# Designing a nanobody against an HTH LysR-type domain-containing protein from Loigolactobacillus rennini

Target sequence: MMQREFDYQLTLRLKRHGVFFGPGVVEVLQLVGQYGSLNAAAQKMGMSYNKAWRIIHHAEKQWAIPLITSSVGGANGGGTQLAPAAKVLIQRYLAFEAAAQQQVDQLFSHYFADIKIGMSEAQMHEK

Starting nanobody, with residues numbered sequentially along the chain: QVQLQESGGGLVQAGGSLRLSCAASGSDFSNSRMGWYRQAPGKQREFVAISKGEFTYIAGSVKGRFTISRDNAKNTVYLQMNSLEPEDTAVYYCNVRKDNSSYWGQGTQVTVSA

Folding the sequences together gives this model.
């Protein structure tokens, strides 16, 4: 019960006219808050500055609210901070993710606890 | 290979305190979600608390009594449990999420006597 032969992945993404807020966007925003720099956040995630800017800007457009604020400095994303709305949305997303995982973990156990790697089709039907 | 080492469980009287620790190794978890779930006998595993970066979320049932903190230099997450009640008796599991996968510790027993 505590150890599993295999597990699941859970990716939760909010959508409106397509997906716009999920683990990637949340992580870039969290790193902006931590480092005060979009460029540093992008580097930490192994993505280009332009890509990080695009995913944040898309999320801002879909939320219709700023998620970051920039200060004067102009070079390579320096002087970037989380907007107040971003902190709220990140908090709500993490709470949603944690609660969803609790439920999915129970369901995964219910449907797969007795299934083993290499089990025959006949063995699967015995339950 | 990701490894999680939990510690700090034990027996305590109601109203007492315990601090759980979970040290993670085998990867850089400084930006990973780390946290705690618990499972009482005969019950489903339930969420307790998570930390990711500067953000924390604590289950309503323990809010105000439990707090979560972390030390990124040690890849360690802590659960401070105050004003413990018999209903908090459970096996407490460390959980770490990285790359949309979850990793679980072996669990540490917390027993709160009346």

All structures and binding outcomes here are predictions computed from models of the interface, and none is a measurement.

## S30F

Would S30F strengthen the nanobody's predicted grip on the target?

No, the modelled grip is weaker than that of the baseline, which for now is the starting design. In CDR1, Ser30 only grazes the target's Lys44, whereas Phe30 rests against its Gln34. Elsewhere, the binder's Tyr37 loses hold of target Ala98 and Gln102, and its Phe55 leaves Leu94. Those losses may outweigh the new contact, and the change is dropped.

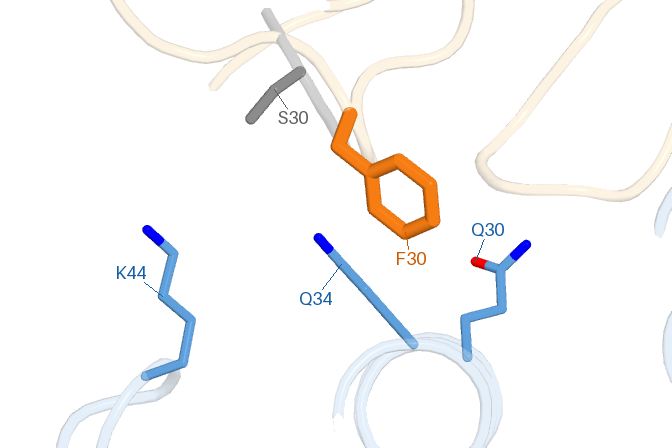
S30F near target Gln30, Gln34 and Lys44, with the old side chain gray, the new one orange and target residues blue. Each close-up shows one of several predicted models, with close polar atoms joined by dashes; the text goes by what most predictions agree on, which may be fewer bonds.

## N100I

Is predicted binding lost with N100I?

Yes, it declines, so the baseline stays. Asn100 in CDR3 hydrogen-bonds to and lies against target Thr11. Isoleucine has no polar side-chain group and settles on target Gln9 instead. The binder's Arg45 and Trp104 pick up target Met2, but its Asp99 loses a backbone hydrogen bond to Gln9 and its Phe55 loses Leu94. The cost may lie in this wider rearrangement.

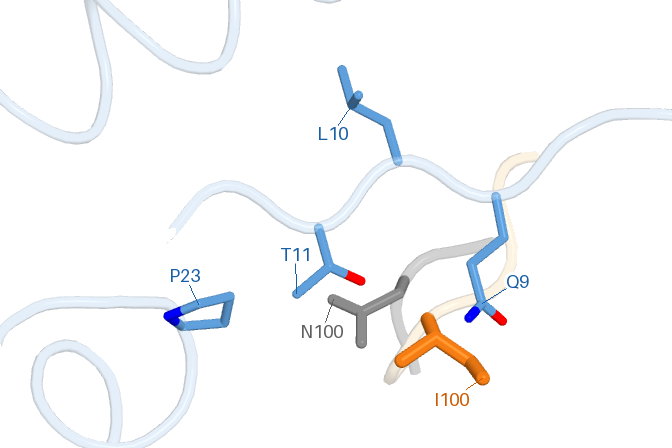
N100I beside target Gln9, Leu10 and Thr11.

## F55Q

Is the F55Q variant predicted to bind more strongly than the baseline?

No, it is predicted to be far weaker and is set aside. Phe55 in CDR2 nestles among the target's Gln30, Leu82, Lys87, Ile90 and Leu94, a largely nonpolar pocket formed by helices and a strand. With glutamine, the model cannot place the binder reliably. A flexible, polar amide is probably a poor substitute for the ring.

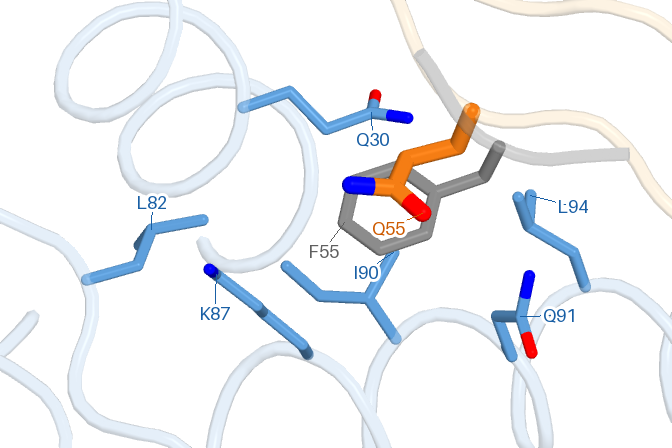
F55Q among target Gln30, Leu82, Lys87, Ile90 and Leu94.

## F55R

Is F55R likely to harm binding?

Yes, the predicted harm is large, and Phe55 stays. Again, no trustworthy bound arrangement emerges. Arginine is long, but in the phenylalanine's place it would bring a positive charge among the target's leucines and isoleucine, close to Lys87. This suggests that size alone does not satisfy the pocket.

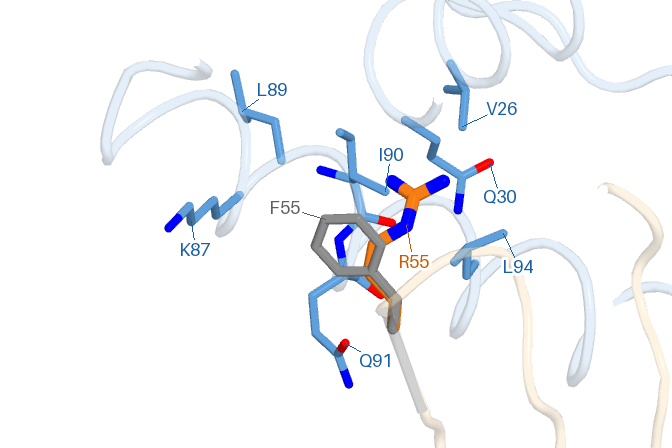
F55R laid onto the baseline's pose, near target Gln30, Lys87, Ile90 and Leu94.

## R33L

If we make R33L, do we lose predicted affinity?

Yes, it falls sharply, and the change is discarded. Arg33 in CDR1 forms a salt bridge with target Glu97 and a hydrogen bond with Gln101 on the same helix. Leucine can make neither, and the variant's position on the target becomes uncertain. The arginine appears to be a polar anchor.

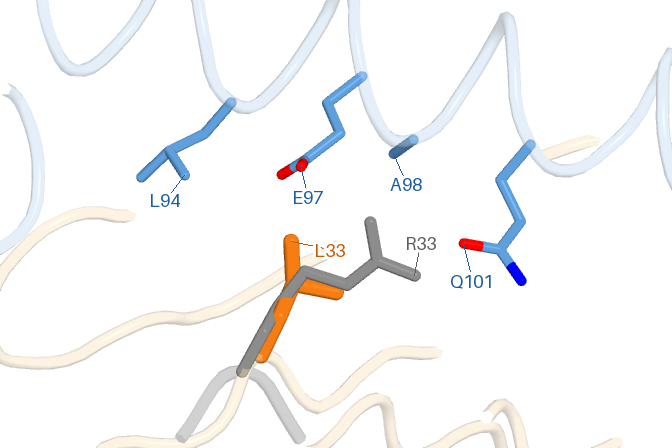
R33L facing target Leu94, Glu97, Ala98 and Gln101.

## Y57V

Is Y57V favourable or unfavourable for predicted binding?

It is favourable, and this candidate becomes the baseline. Tyr57 in CDR2 touches target Ala95, while the smaller Val57 reaches both Ala95 and Leu94. A compact nonpolar side chain may sit more snugly against this helix.

Other contacts move too. The binder's Glu54 gains a salt bridge to target Lys87 and its Asn31 a hydrogen bond to Gln34, although its Arg45 approaches the like-charged Arg4. Binder Arg33 gives up Gln101, and Tyr37 gives up Ala98 and Gln102, so these links seem dispensable here.

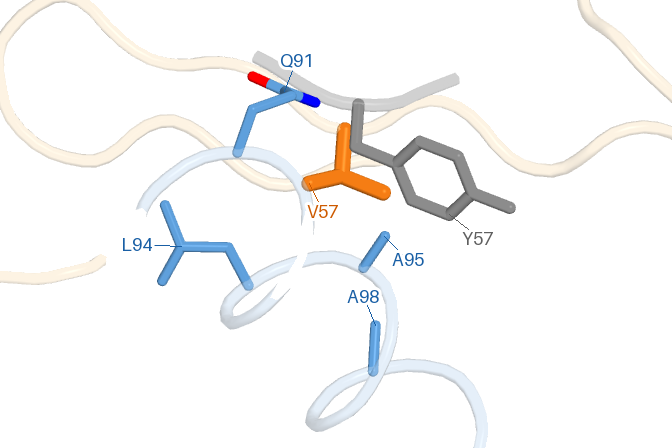
Y57V beside target Gln91, Leu94, Ala95 and Ala98.

## N100R

Would N100R tighten the modelled hold on the target?

No, predicted binding stays roughly where it is, and the baseline is unchanged. With Val57 in place, the binder's Asn100 hydrogen-bonds to Gln9 in a target loop. Arg100 finds no lasting partner, so that hydrogen bond seems to be worth little.

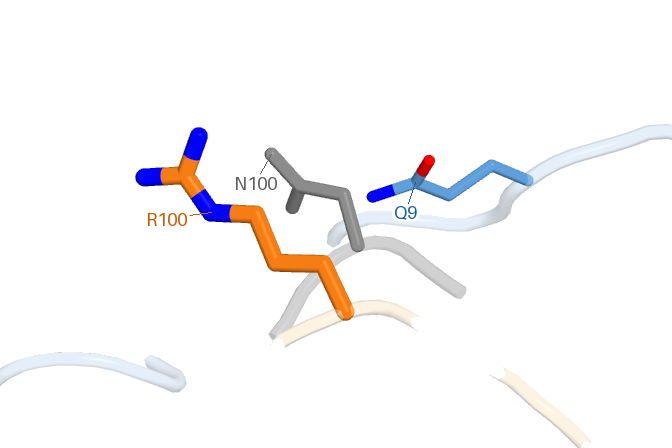
N100R near target Gln9.

## N100T

Does N100T cost any predicted binding?

No, it is preserved, though the change is not adopted. Thr100 also lacks a stable target contact, while the binder's Arg45 gains a backbone hydrogen bond to target Gln102. This baseline tolerates both polar replacements. Isoleucine's poorer result could reflect its nonpolar character or the different baseline it was tested on.

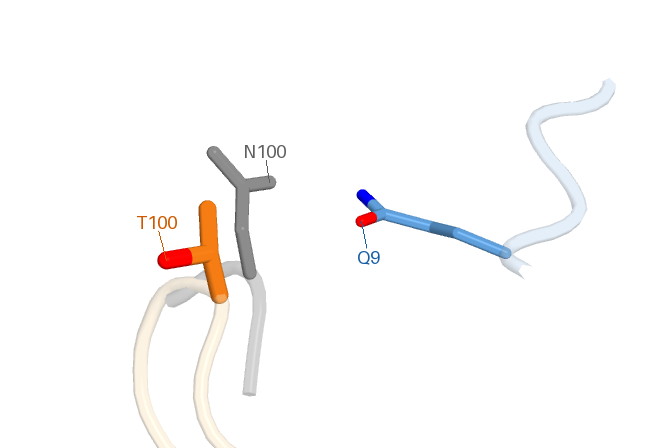
N100T near target Gln9.

## E54I

Is the E54I variant a stronger predicted binder than the baseline?

No, the two are about equivalent, and Glu54 stays. This CDR2 position exchanges its salt bridge with target Lys87 for nonpolar contact with Gly33 and Gln34. The binder's Arg33 and Tyr37 recover their earlier links, while its Asn31 leaves target Leu31 and Gln34. The gains and losses plausibly cancel.

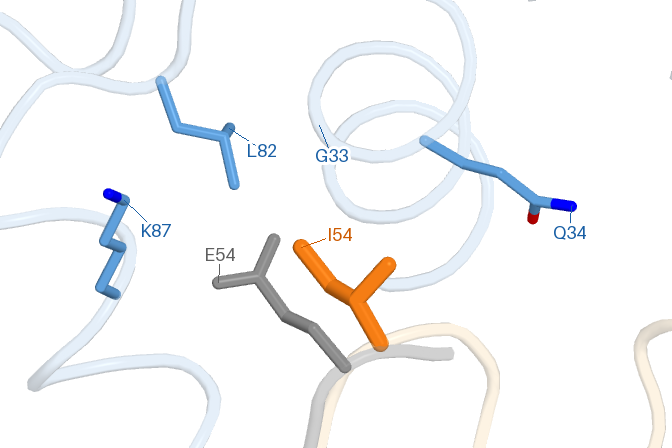
E54I among target Gly33, Gln34, Leu82 and Lys87.

## D28I

Is D28I expected to be harmful to binding?

No, it is likely neutral and is not carried forward. Asp28 in CDR1 forms a salt bridge with target Lys44 in the starting design, but only brushes it in this baseline. Ile28 makes no consistent contact, and a hydrogen bond to target Gln34 passes from the binder's Asn31 to its Ser30. There is apparently little to lose at position 28.

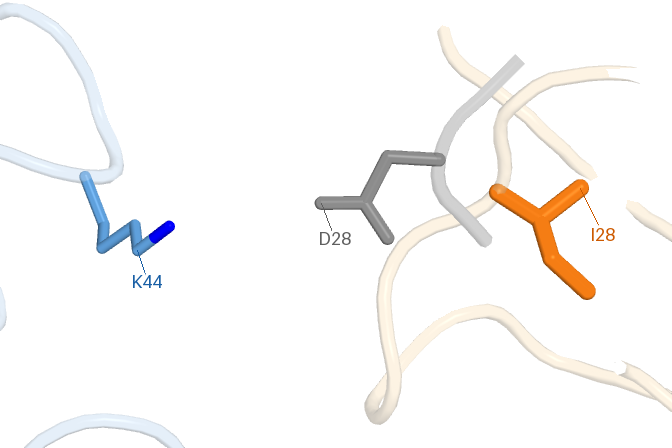
D28I near target Lys44.

## F55I

If we make F55I, does computed affinity drop?

Yes, it falls, and the baseline stands. Phe55 now touches target Gln91 along with the rest of its pocket. Ile55 keeps only Gln30 and Ile90, and the binder shifts on the target. Isoleucine is nonpolar, but probably too small to span the space that the ring fills.

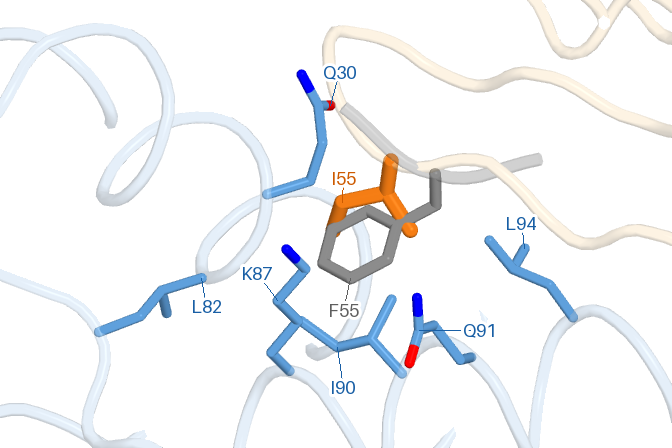
F55I among target Gln30, Leu82, Lys87, Ile90, Gln91 and Leu94.

## F55V

Does F55V work for or against predicted binding?

It works against it, so Phe55 is retained. Val55 reaches target Ile90, Gln91 and Leu94 but misses Gln30, Leu82 and Lys87, and the binder's neighbouring Glu54 loses its salt bridge. Taken together, the replacements suggest that this site needs both nonpolar character and breadth. Smaller nonpolar residues do worse than phenylalanine, and polar or charged ones, tested on the starting design, do far worse.

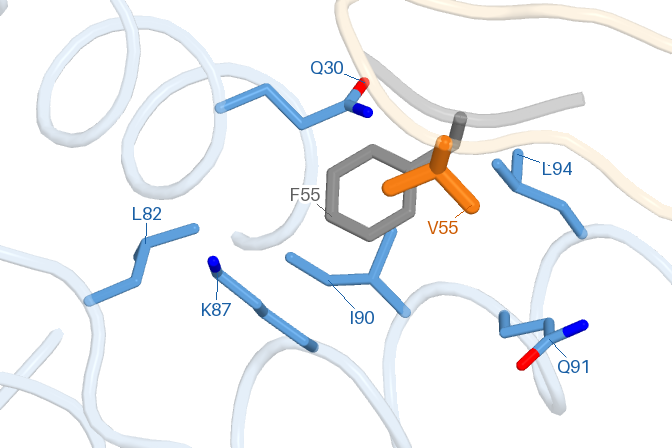
F55V in the site formed by target Gln30, Leu82, Lys87, Ile90, Gln91 and Leu94.

## T56I

Would T56I give a firmer predicted grip?

No, it is much the same, and the change is left out. Thr56 in CDR2 hydrogen-bonds to target Gln91 through its backbone, and Ile56 does likewise. Some polar contacts reshuffle elsewhere, but the side chain probably matters little because the main chain makes the link.

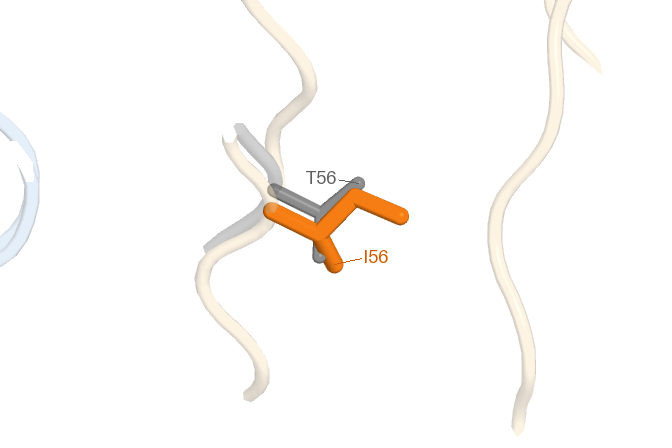
T56I, with no target residue close enough to be drawn.

## R97Q

Is modelled binding lost with R97Q?

No, it holds level, and the baseline stays. The binder's Arg97, in CDR3, forms a salt bridge with the target's Glu97 in the starting design, but by now only skims target Leu10, Glu97 and Gln101. Glutamine makes no persistent contact. Unlike binder Arg33 in the starting design, this arginine appears expendable.

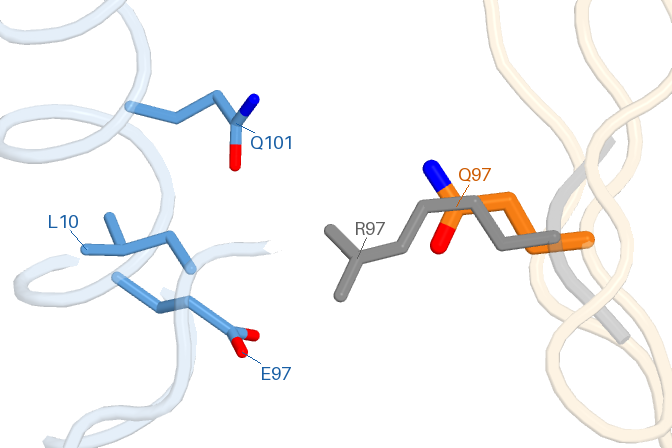
R97Q near target Leu10, Glu97 and Gln101.

## I50F

Is the I50F variant expected to bind better than the baseline?

Yes, it is predicted to be stronger and becomes the new baseline, carrying Y57V/I50F. Ile50 in CDR2 hardly reaches target Leu94, whereas Phe50 presses against it, plausibly closing a gap at this nonpolar patch. The binder's framework Arg45 also gains a salt bridge to target Asp7 and a hydrogen bond to the Met2 backbone, which may contribute. Binder Lys52 loses its hydrogen bond to Gln30.

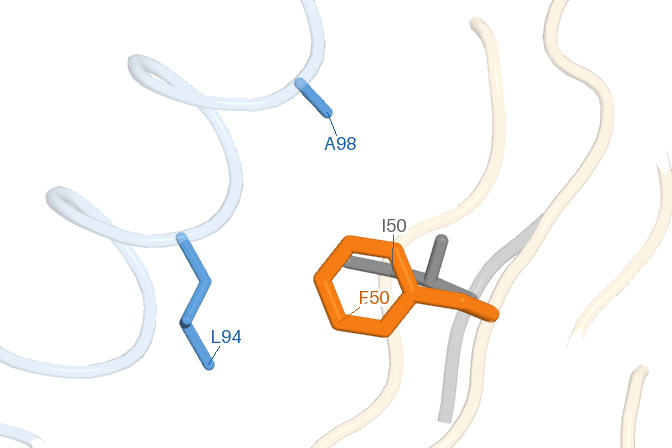
I50F beside target Leu94 and Ala98.

## K52Y

Is K52Y likely to hurt binding?

No, it is predicted to be beneficial, and the baseline becomes Y57V/I50F/K52Y. Lys52 in CDR2 forms a salt bridge with target Glu27 and lies along Gln30. Tyr52 gives up the salt bridge, keeps Gln30 and adds Leu94. Covering more of that leucine seems to be worth more than the charge pair, which in general must compete with water.

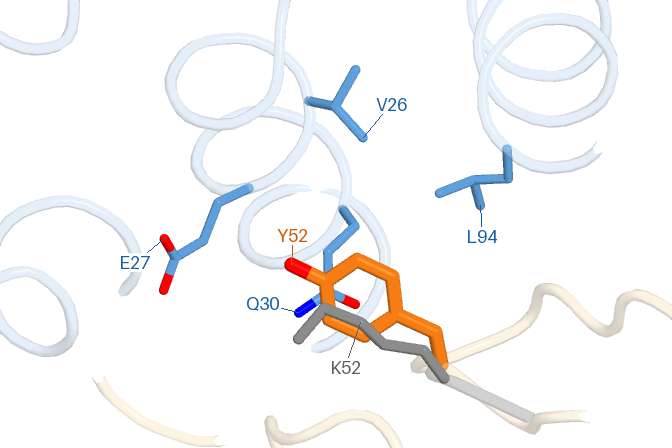
K52Y among target Val26, Glu27, Gln30 and Leu94.

## S30Y

If we make S30Y, is predicted affinity lost?

No, it is kept, but without a gain the change is not taken up. Tyr30 preserves the backbone hydrogen bond that Ser30 now makes to target Gln34, and adds contact with Lys44. The binder's Asn31 also gains links to target Glu27 and Gln30. The contacts do not explain why these additions bring no benefit. As with phenylalanine on the starting design, a ring here offers no predicted advantage.

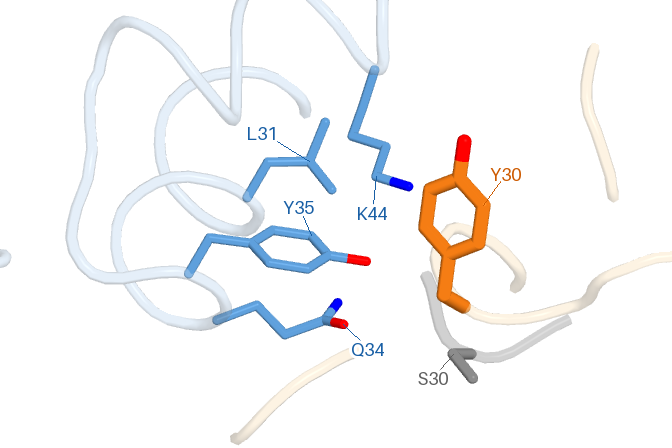
S30Y near target Leu31, Gln34, Tyr35 and Lys44.

## Y52L

Is Y52L favourable or unfavourable in the model?

Neither; it looks neutral, so Tyr52 stays. Leu52 touches the same target residues, Gln30 and Leu94, although the binder's Ser30 loses its backbone hydrogen bond to Gln34. This suggests that position 52 needs nonpolar bulk and can do without a ring or a hydroxyl.

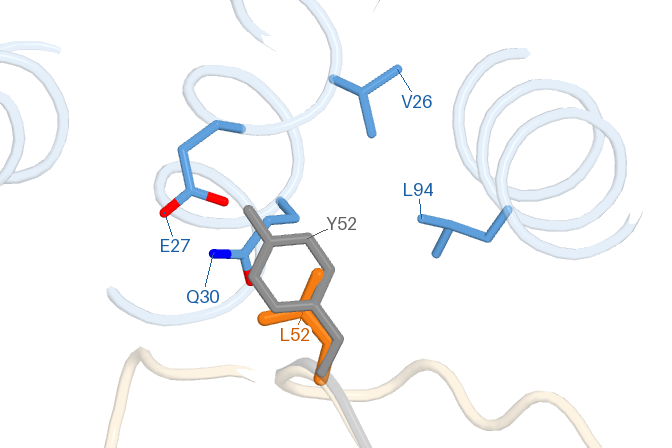
Y52L among target Val26, Glu27, Gln30 and Leu94.

## The final design

The best design overall carries I50F/K52Y/Y57V. It is predicted to bind far better than the starting nanobody, and its interface is modelled with confidence.

Final sequence: QVQLQESGGGLVQAGGSLRLSCAASGSDFSNSRMGWYRQAPGKQREFVAFSYGEFTVIAGSVKGRFTISRDNAKNTVYLQMNSLEPEDTAVYYCNVRKDNSSYWGQGTQVTVSA

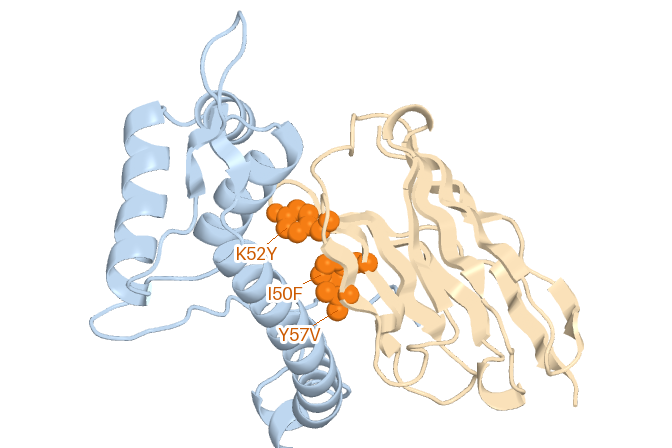
The whole final complex, with the target pale blue, the binder pale orange and the side chains that differ from the start as orange spheres.

## What this target wants from a binder

The predictions favor a nonpolar CDR2 surface gathered around the target's Leu94. Each retained change makes or firms up contact with that residue: phenylalanine at binder position 50, tyrosine at 52, where leucine does about as well, and a compact valine at 57. Binder Phe55 is the centrepiece, with a broad ring that spans target Gln30, Leu82, Lys87, Ile90, Gln91 and Leu94.

Beside this patch, the models favor keeping binder Arg33 paired with target Glu97. The framework also takes part, with Phe47 on target Ala98 and Arg45 paired with Asp7 and Asp105, though no candidate tests those positions.

The changes to avoid, by these predictions, are smaller, polar or charged residues at binder position 55 and removal of the charge at 33. Phenylalanine at 30 and isoleucine at 100 are also disfavored, at least on the starting design. The other changes tried at 28, 30, 54, 56, 97 and 100 leave predicted binding about level, so extra contacts around the edge appear to offer less than a close nonpolar fit around Leu94.